Student: The target is a copper chaperone from Acetobacteraceae.

Target sequence: MIRFHIPNMTCGGCAKGVAATIRDADPQAEAQVDLEKREVTVERASLDAVALAEHLLRDGWHAERLGG

Starting antibody Fv, each chain numbered sequentially: VH: QVQLVQSGAEVKKPGASVKVSCKASGYDFTLYGINWMRQAPGQGLEWMGWIRPLNGATKYADKFQGRVTFTLDTSISTAYMELSRLRSDDTAVYYCARQVGLSRTLDYWGQGTLVTVSS VL: DVVMTQSPLSLPVTLGQPASISCRSSQSLLHEYGFNALHWYLQKPGQSPQLLIYKVSYRFSGVPDRFSGSGSGTDFTLKISRVEAEDVGVYYCMQGIETPLTFGQGTKLEIK

Predicted structure:
């Protein structure tokens, strides 16, 4: 289980965009977004946190790993 | 530092095959896509396809379907492109590049491999 | 396939002067999630392409701030505020919205 805080994930559309980036990078992964906290939890990830964060960054999401 | 290092130049006769390697370092090879492009002398860049090392999924440009195969050896962090039934118009520099994100950014490229096909 | 058209194809520039390169796509590059999948590469003489700008306006690591990009939809521009000798090479735009990935024809920037 990998968790990120994403300060610029401010709306429902943003949440869908974050989930789409994660699904494209890691087709088996499941993203669960808490929009109020601006956090995403990634379950069943094949990618590590460094790789997921880089994919998120390239799509414009400023992901900060939680619980590292 | 991310680096993609390709195999050396090749000279081939028409009808032969060539296999170009692309060895990755500085990151986890299995977690990013690899794209292949080529550039004929004095010409622009042409996409040949990609492979996802995570699950082995491939996509080939229609032009190369049936002649090109992408493979992997994850134990040595290496991608391969094999092009068969070579013709003189396959003479080009072949590149691998790493793909990131939904926007399909190609952030790091190999140094290129010149393949010359002379009849 | 998405056709990418650059202009000009040849761009002679005096050192220290600005340069501007246009790229147009046959289809919108706007993704449903609100970004444009348009990237710029520089191929210096004898080298492989290197990423300059991704998603229209984001400079890649190590790229000087004299490079900037703008545009949306089908019409995009790369600008160099003050051309330096090291900027010589061929500039390519590329779309990442759909496969096959496609490149512009290239713009050869030279010092005159």
């Amino acid at each position: 289980m990998i968790r990120f805080h994403i300060p610029n994930m401010t709306c429902g559309g943003c949440a869908k965009g974050v989930a789409a980036t994660i699904r494209d990078a890691d087709p088996q992964a499941e993203a669960q977004v808490d929009l109020e906290k601006r956090e995403v939890t990634v379950e069943r990830a094949s990618l590590d946190a460094v790789a997921l964060a880089e994919h998120l960054l390239r799509d414009g999401w400023h992901a900060e790993r939680l619980g590292g | 530092q991310v680096q993609l290092v390709q195999s050396g130049a090749e000279v081939k006769k028409p009808g032969a095959s060539v296999k170009v390697s692309c060895k990755a370092s500085g990151y986890d090879f299995t977690l990013y896509g690899i794209n292949w492009m080529r550039q004929a002398p004095g010409q622009g860049l042409e996409w040949m396809g990609w492979i996802r090392p995570l699950n082995g999924a491939t996509k080939y440009a229609d032009k190369f379907q049936g002649r090109v195969t992408f493979t992997l050896d994850t134990s040595i962090s290496t991608a391969y492109m094999e092009l068969s039934r070579l013709r003189s118009d396959d003479t080009a520099v072949y590149y691998c590049a790493r793909q990131v994100g939904l926007s399909r950014t190609l952030d790091y490229w190999g140094q290129g491999t010149l393949v010359t096909v002379s009849s | 396939d998405v056709v990418m058209t650059q202009s000009p194809l040849s761009l002679p520039v005096t050192l220290g002067q600005p340069a501007s390169i246009s790229c147009r796509s046959s289809q919108s590059l706007l993704h449903e999630y609100g970004f444009n999948a348009l990237h710029w590469y520089l191929q210096k003489p004898g080298q492989s392409p290197q990423l300059l700008i991704y998603k229209v306006s984001y400079r890649f690591s190590g790229v000087p701030d004299r490079f900037s990009g703008s545009g949306s939809g089908t019409d995009f521009t790369l600008k160099i505020s003050r051309v330096e000798a090291e900027d010589v090479g061929v500039y390519y735009c590329m779309q990442g919205i759909e496969t096959p990935l496609t490149f512009g024809q290239g713009t050869k920037l030279e010092i005159k």

Tutor: Every structure here, and every verdict on binding, is computed rather than measured.

Student: One design has isoleucine in place of heavy Leu31 and serine in place of heavy Leu54. Leu31 touches target Leu47 and Ala51, with a backbone hydrogen bond to His55; Leu54 touches target Ser46 and Leu47. Improvement or regression?

Tutor: A predicted regression. No reliable pose emerges, so contacts cannot explain it, and neither mutation can be blamed alone.

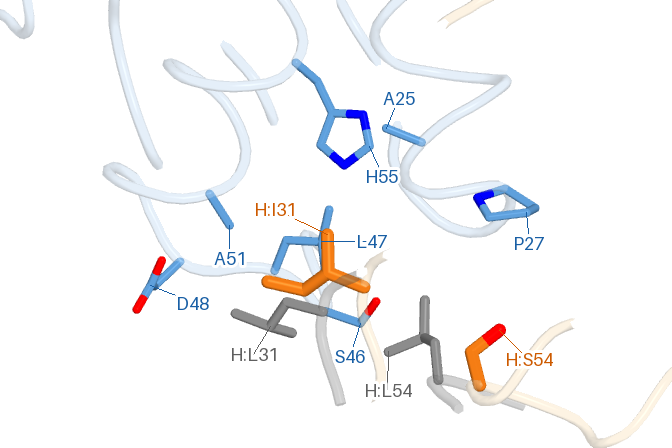
Isoleucine in place of heavy Leu31 and serine in place of heavy Leu54, with old side chains gray, new ones orange, and target residues, including Ser46, Leu47 and Ala51, blue. These views use one predicted model apiece and draw its polar contacts as dashes; the discussion ignores those that don't recur across predictions.

Student: Heavy Gly101 hydrogen-bonds through its backbone to target His55, and light Tyr33 rests on target Lys16, Gly17 and Ala20. True or false: serine in place of Gly101, with histidine in place of Tyr33, would outperform the parent.

Tutor: False, it is expected to underperform. Its placement is uncertain, and the two effects cannot be separated.

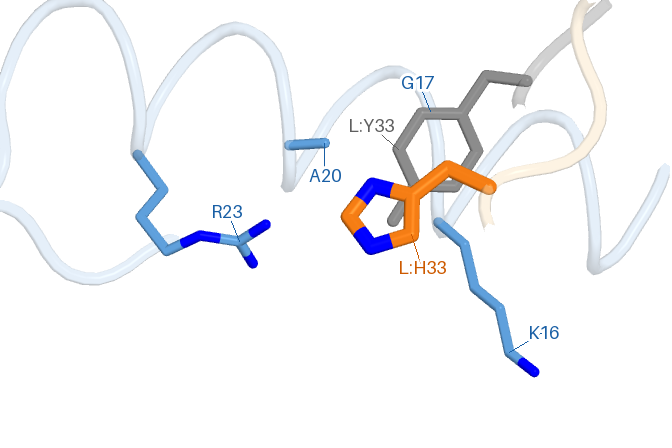
Histidine in place of light Tyr33, beside target Lys16, Gly17 and Ala20.

Student: Consider isoleucine in place of heavy Leu31 with glutamine in place of heavy Arg52, which touches target Pro27 and hydrogen-bonds to Asp24's backbone. Does that raise, lower or preserve binding?

Tutor: It lowers predicted binding, again without a dependable structure to show why.

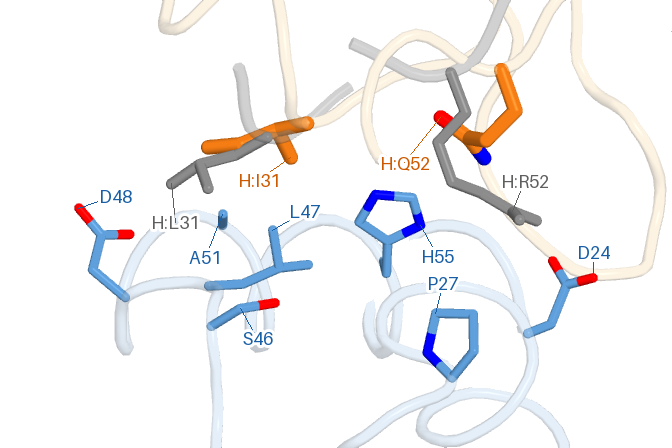
Isoleucine in place of heavy Leu31 and glutamine in place of heavy Arg52, near target Asp24, Pro27 and Leu47.

Student: Heavy Tyr32 lies against target Ala51, Glu54 and His55, hydrogen-bonding to Glu54. Is arginine in its place likely to gain or lose affinity?

Tutor: It is predicted to lose affinity. The new contacts are unresolved, but a positive charge near target Glu54 apparently cannot substitute for the ring.

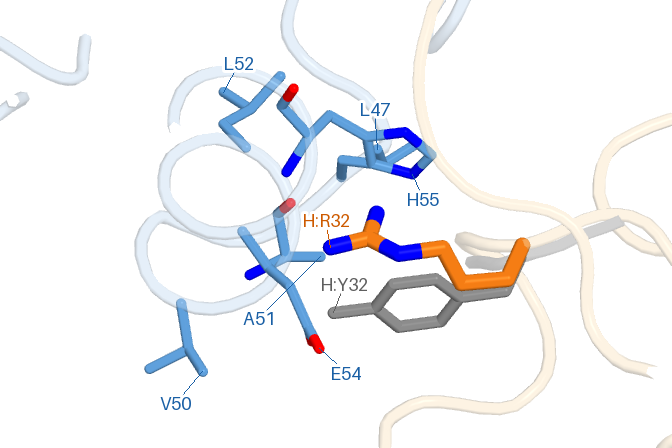
Arginine in place of heavy Tyr32, overlaid on the parent's pose beside target Ala51, Glu54 and His55.

Student: Give me a call on tyrosine in place of heavy Leu31, the neighbor of target Leu47 and Ala51: keep, cut or indifferent?

Tutor: Keep; predicted binding improves greatly, and this becomes the parent. Tyrosine retains those contacts and the backbone bond to target His55, and also reaches Asp48. Its broad ring probably covers this patch better. Elsewhere, heavy Ser103 adds a hydrogen bond to target Asp59, and heavy Thr105 and Asp107 settle against target Arg58, while heavy Leu102 loses packing with target Thr21 and Asp59.

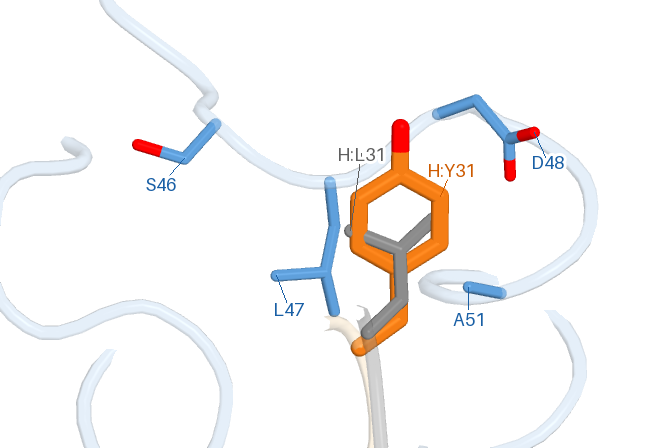
Tyrosine in place of heavy Leu31, beside target Leu47, Asp48 and Ala51.

Student: With isoleucine in place of that heavy Tyr31 and histidine in place of heavy Leu54, both touching target Leu47, does binding go down?

Tutor: Yes, steeply, in the prediction. There is no trustworthy pose. Losing the tyrosine plausibly matters, but the histidine may contribute.

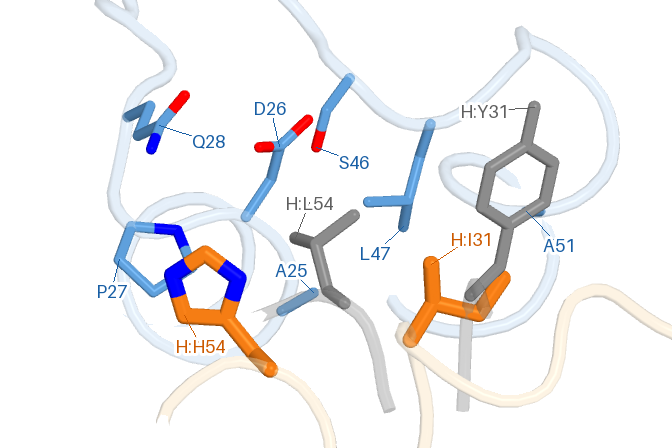
Isoleucine in place of heavy Tyr31 and histidine in place of heavy Leu54, near target Pro27, Ser46 and Leu47.

Student: Light Tyr54, a framework residue, leans on target Arg58. Is arginine in its place an improvement or a regression?

Tutor: A large predicted regression. The arginine touches target Arg58 and hydrogen-bonds to its backbone, but the two positive charges probably repel. Heavy Thr105 and Asp107 also lose their packing there.

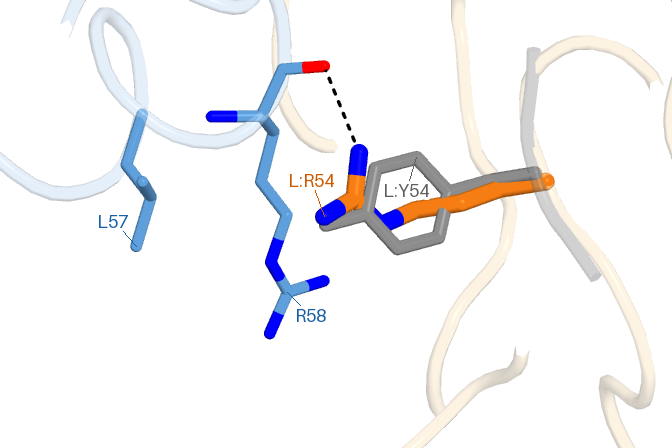
Arginine in place of light Tyr54, beside target Leu57 and Arg58.

Student: Heavy Val100, in CDR-H3, nestles against target Glu54, His55 and Arg58. True or false: isoleucine in its place would beat the parent.

Tutor: False, it is computed to bind less well. It touches the same residues, but two backbone hydrogen bonds disappear: heavy Gly101 to target His55, and heavy Ser103 to target Asp59. The extra carbon may nudge the loop out of position.

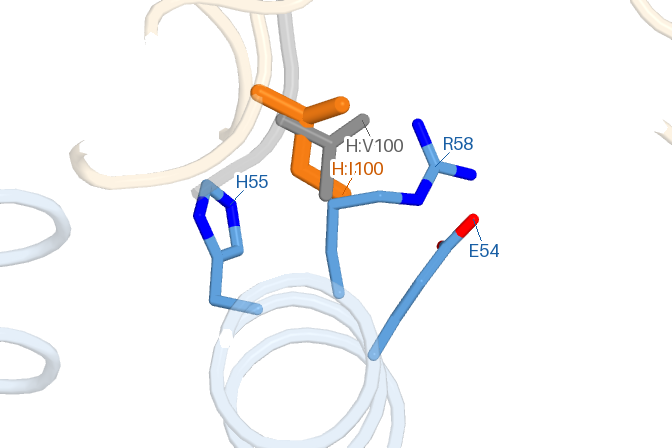
Isoleucine in place of heavy Val100, beside target Glu54, His55 and Arg58.

Student: Consider asparagine in place of heavy Leu54, which meets the target loop at Ser46 and Leu47. Does it raise, lower or preserve binding?

Tutor: It lowers modelled binding sharply. Asparagine only grazes target Ala25, Asp26, Pro27 and Leu47. The lost nonpolar packing seems to outweigh a new salt bridge between heavy Arg52 and target Asp24.

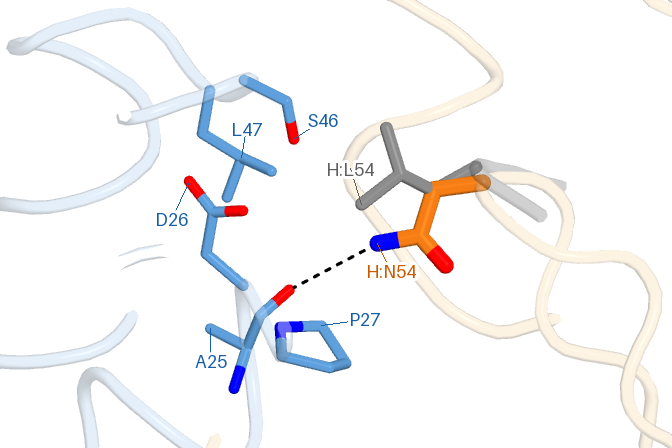
Asparagine in place of heavy Leu54, near target Pro27, Ser46 and Leu47.

Student: Heavy Asp28 has no stable target contact in the parent. Is threonine in its place likely to gain or lose affinity?

Tutor: It is expected to gain, and becomes the parent. Threonine makes no stable contact either, so contacts don't explain it. Heavy Asp28 lies near target Asp48 in the starting design, so reduced repulsion is one possibility.

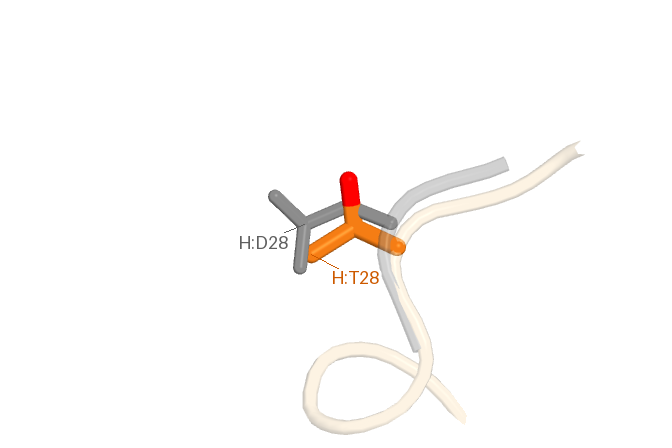
Threonine in place of heavy Asp28, with no target residue close enough to draw.

Student: What about threonine in place of heavy Tyr32, the ring against target Ala51, Glu54 and His55: keep, cut or indifferent?

Tutor: Cut; predicted binding is much worse. Threonine merely brushes target His55, and the hydrogen bond to Glu54 is gone. Together with the arginine result, this suggests the helix suits tyrosine's combination of reach, flat surface and hydroxyl.

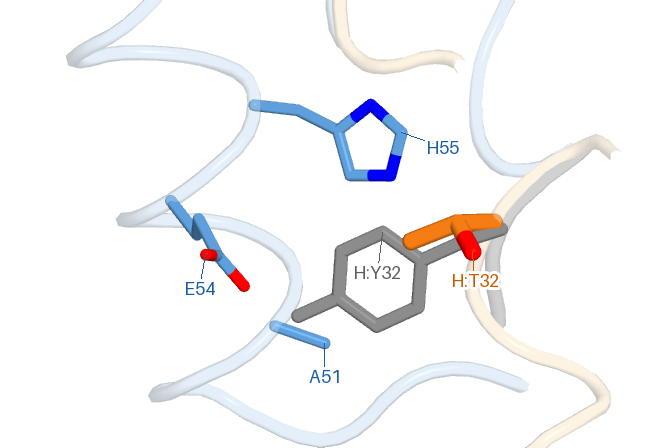
Threonine in place of heavy Tyr32, near target Ala51, Glu54 and His55.

Student: Take aspartate in place of heavy Ala57 and asparagine in place of light Tyr58. Neither original residue steadily touches the target. Does binding go down?

Tutor: No, it is predicted to go up, and both mutations join the parent. Neither new residue holds a contact. Heavy Leu54 picks up packing with target Leu47, but that contact comes and goes among the models. The cause is unclear, and neither mutation earns the credit alone.

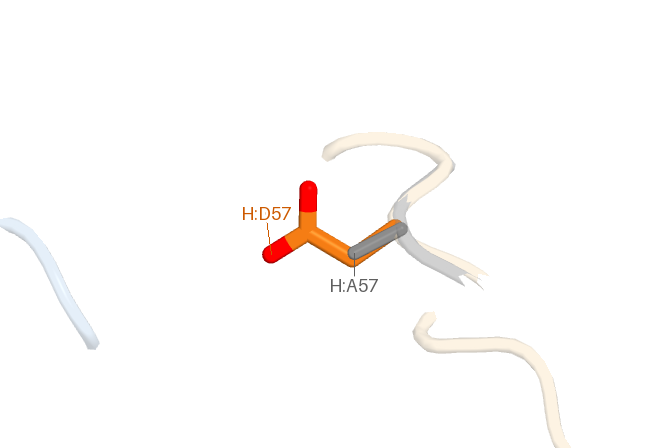
Aspartate in place of heavy Ala57, with no target residue near enough to show.

Student: Is phenylalanine in place of heavy Gly101, whose backbone bonds to target His55, an improvement or a regression?

Tutor: A severe regression, as computed. No convincing pose emerges; perhaps the ring has no room.

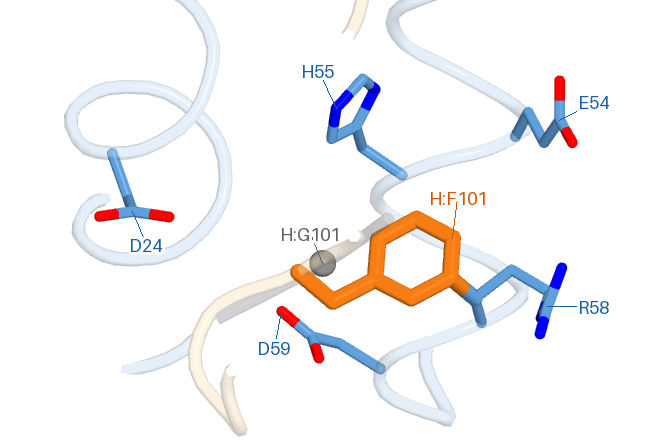
Phenylalanine in place of heavy Gly101, near target His55, Arg58 and Asp59.

Student: True or false: arginine in place of that same heavy Gly101 would outperform the parent.

Tutor: False, it is predicted to fall far short. Arginine lies against target Arg58 and bonds to its backbone, but the bond to target His55 is lost, as is heavy Val100's packing with target Glu54. Crowding and like charges may both contribute.

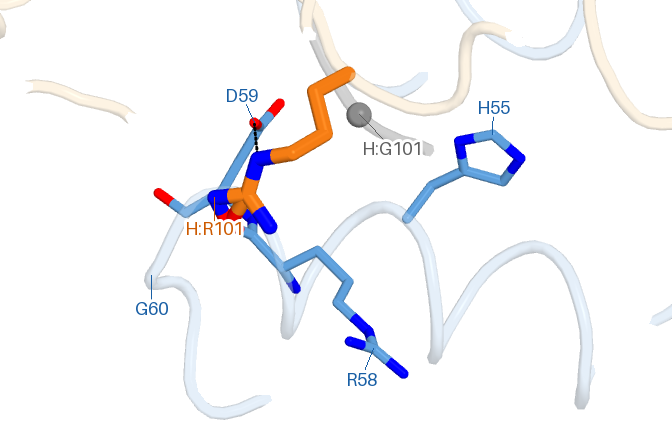
Arginine in place of heavy Gly101, beside target His55, Arg58 and Asp59.

Student: Consider glutamine in place of heavy Val100, which sits against target Glu54, His55 and Arg58. Does binding rise, fall or hold?

Tutor: Predicted binding falls a long way. Glutamine hydrogen-bonds to target Arg58 and Glu54's backbone, yet heavy Arg98 loses its salt bridge to target Glu54, and heavy Tyr32 loses packing with target Ala51 and Glu54. As with isoleucine, a larger side chain seems to disturb its neighbors.

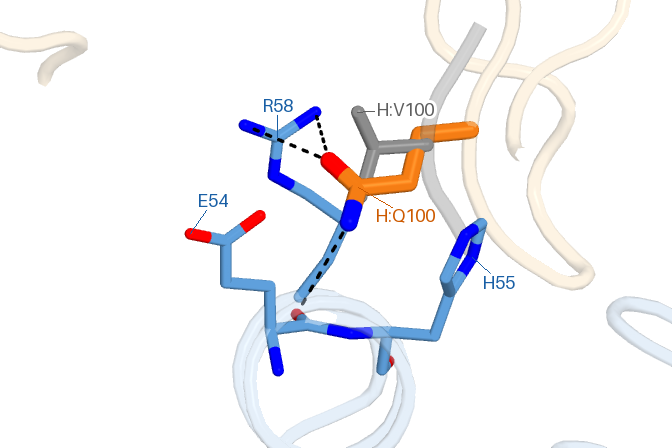
Glutamine in place of heavy Val100, beside target Glu54, His55 and Arg58.

Student: Would asparagine in place of heavy Gly101, the partner of target His55, gain or lose affinity?

Tutor: It is expected to lose a great deal. Asparagine contacts target Arg58 and Asp59, and heavy Val100 takes over the backbone bond to target His55, but heavy Ser103 loses its backbone bond to target Asp59. Since aromatic, charged and polar replacements all fare badly, the loop probably depends on glycine's small size or backbone freedom.

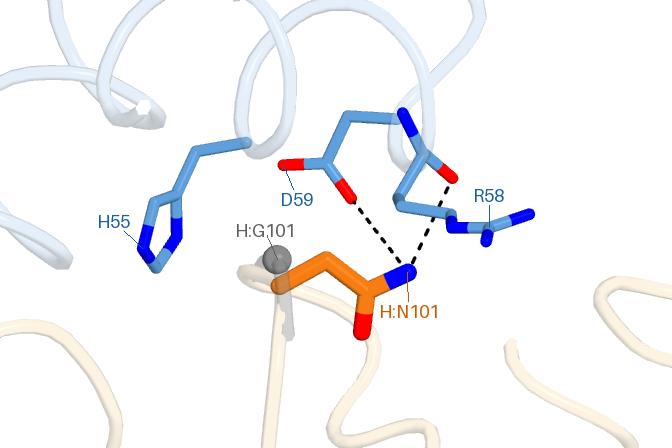
Asparagine in place of heavy Gly101, beside target His55, Arg58 and Asp59.

Student: Which design comes out best overall?

Tutor: The one carrying heavy Thr28, Tyr31 and Asp57 with light Asn58. It is predicted to bind far better than the start, and its interface is modelled with confidence.

Final sequence: VH: QVQLVQSGAEVKKPGASVKVSCKASGYTFTYYGINWMRQAPGQGLEWMGWIRPLNGDTKYADKFQGRVTFTLDTSISTAYMELSRLRSDDTAVYYCARQVGLSRTLDYWGQGTLVTVSS VL: DVVMTQSPLSLPVTLGQPASISCRSSQSLLHEYGFNALHWYLQKPGQSPQLLIYKVSNRFSGVPDRFSGSGSGTDFTLKISRVEAEDVGVYYCMQGIETPLTFGQGTKLEIK

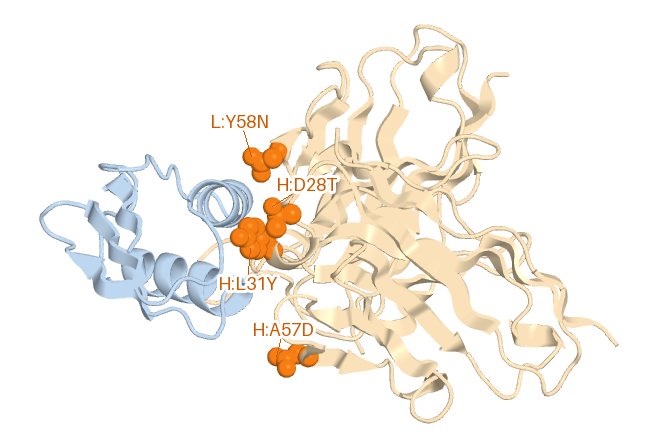
The final complex, with the target pale blue, the binder pale orange, and side chains that differ from the start as orange spheres.

Student: What does this target want from a binder?

Tutor: The predictions favor a close fit along the target helix from Ala51 to Asp59. That means tyrosines at heavy 31 and 32, compact valine at heavy 100 and glycine at heavy 101, preserving CDR-H3's backbone bonds to target His55 and Asp59. They also favor leucine at heavy 54 beside target Leu47, and tyrosine at light 54 against target Arg58.

The best model has salt bridges from heavy Arg98 to target Glu54 and from heavy Asp107 to target Arg58, while heavy Arg52, heavy Leu102 and light Tyr33 meet the target between Lys16 and Pro27. No design isolates those five binder residues. Outside direct contact, the predictions prefer heavy Thr28, and heavy Asp57 paired with light Asn58.

They argue against adding positive charge beside target Arg58, putting small polar residues at heavy 32 or 54, and enlarging heavy 100 or 101, even when that brings new hydrogen bonds.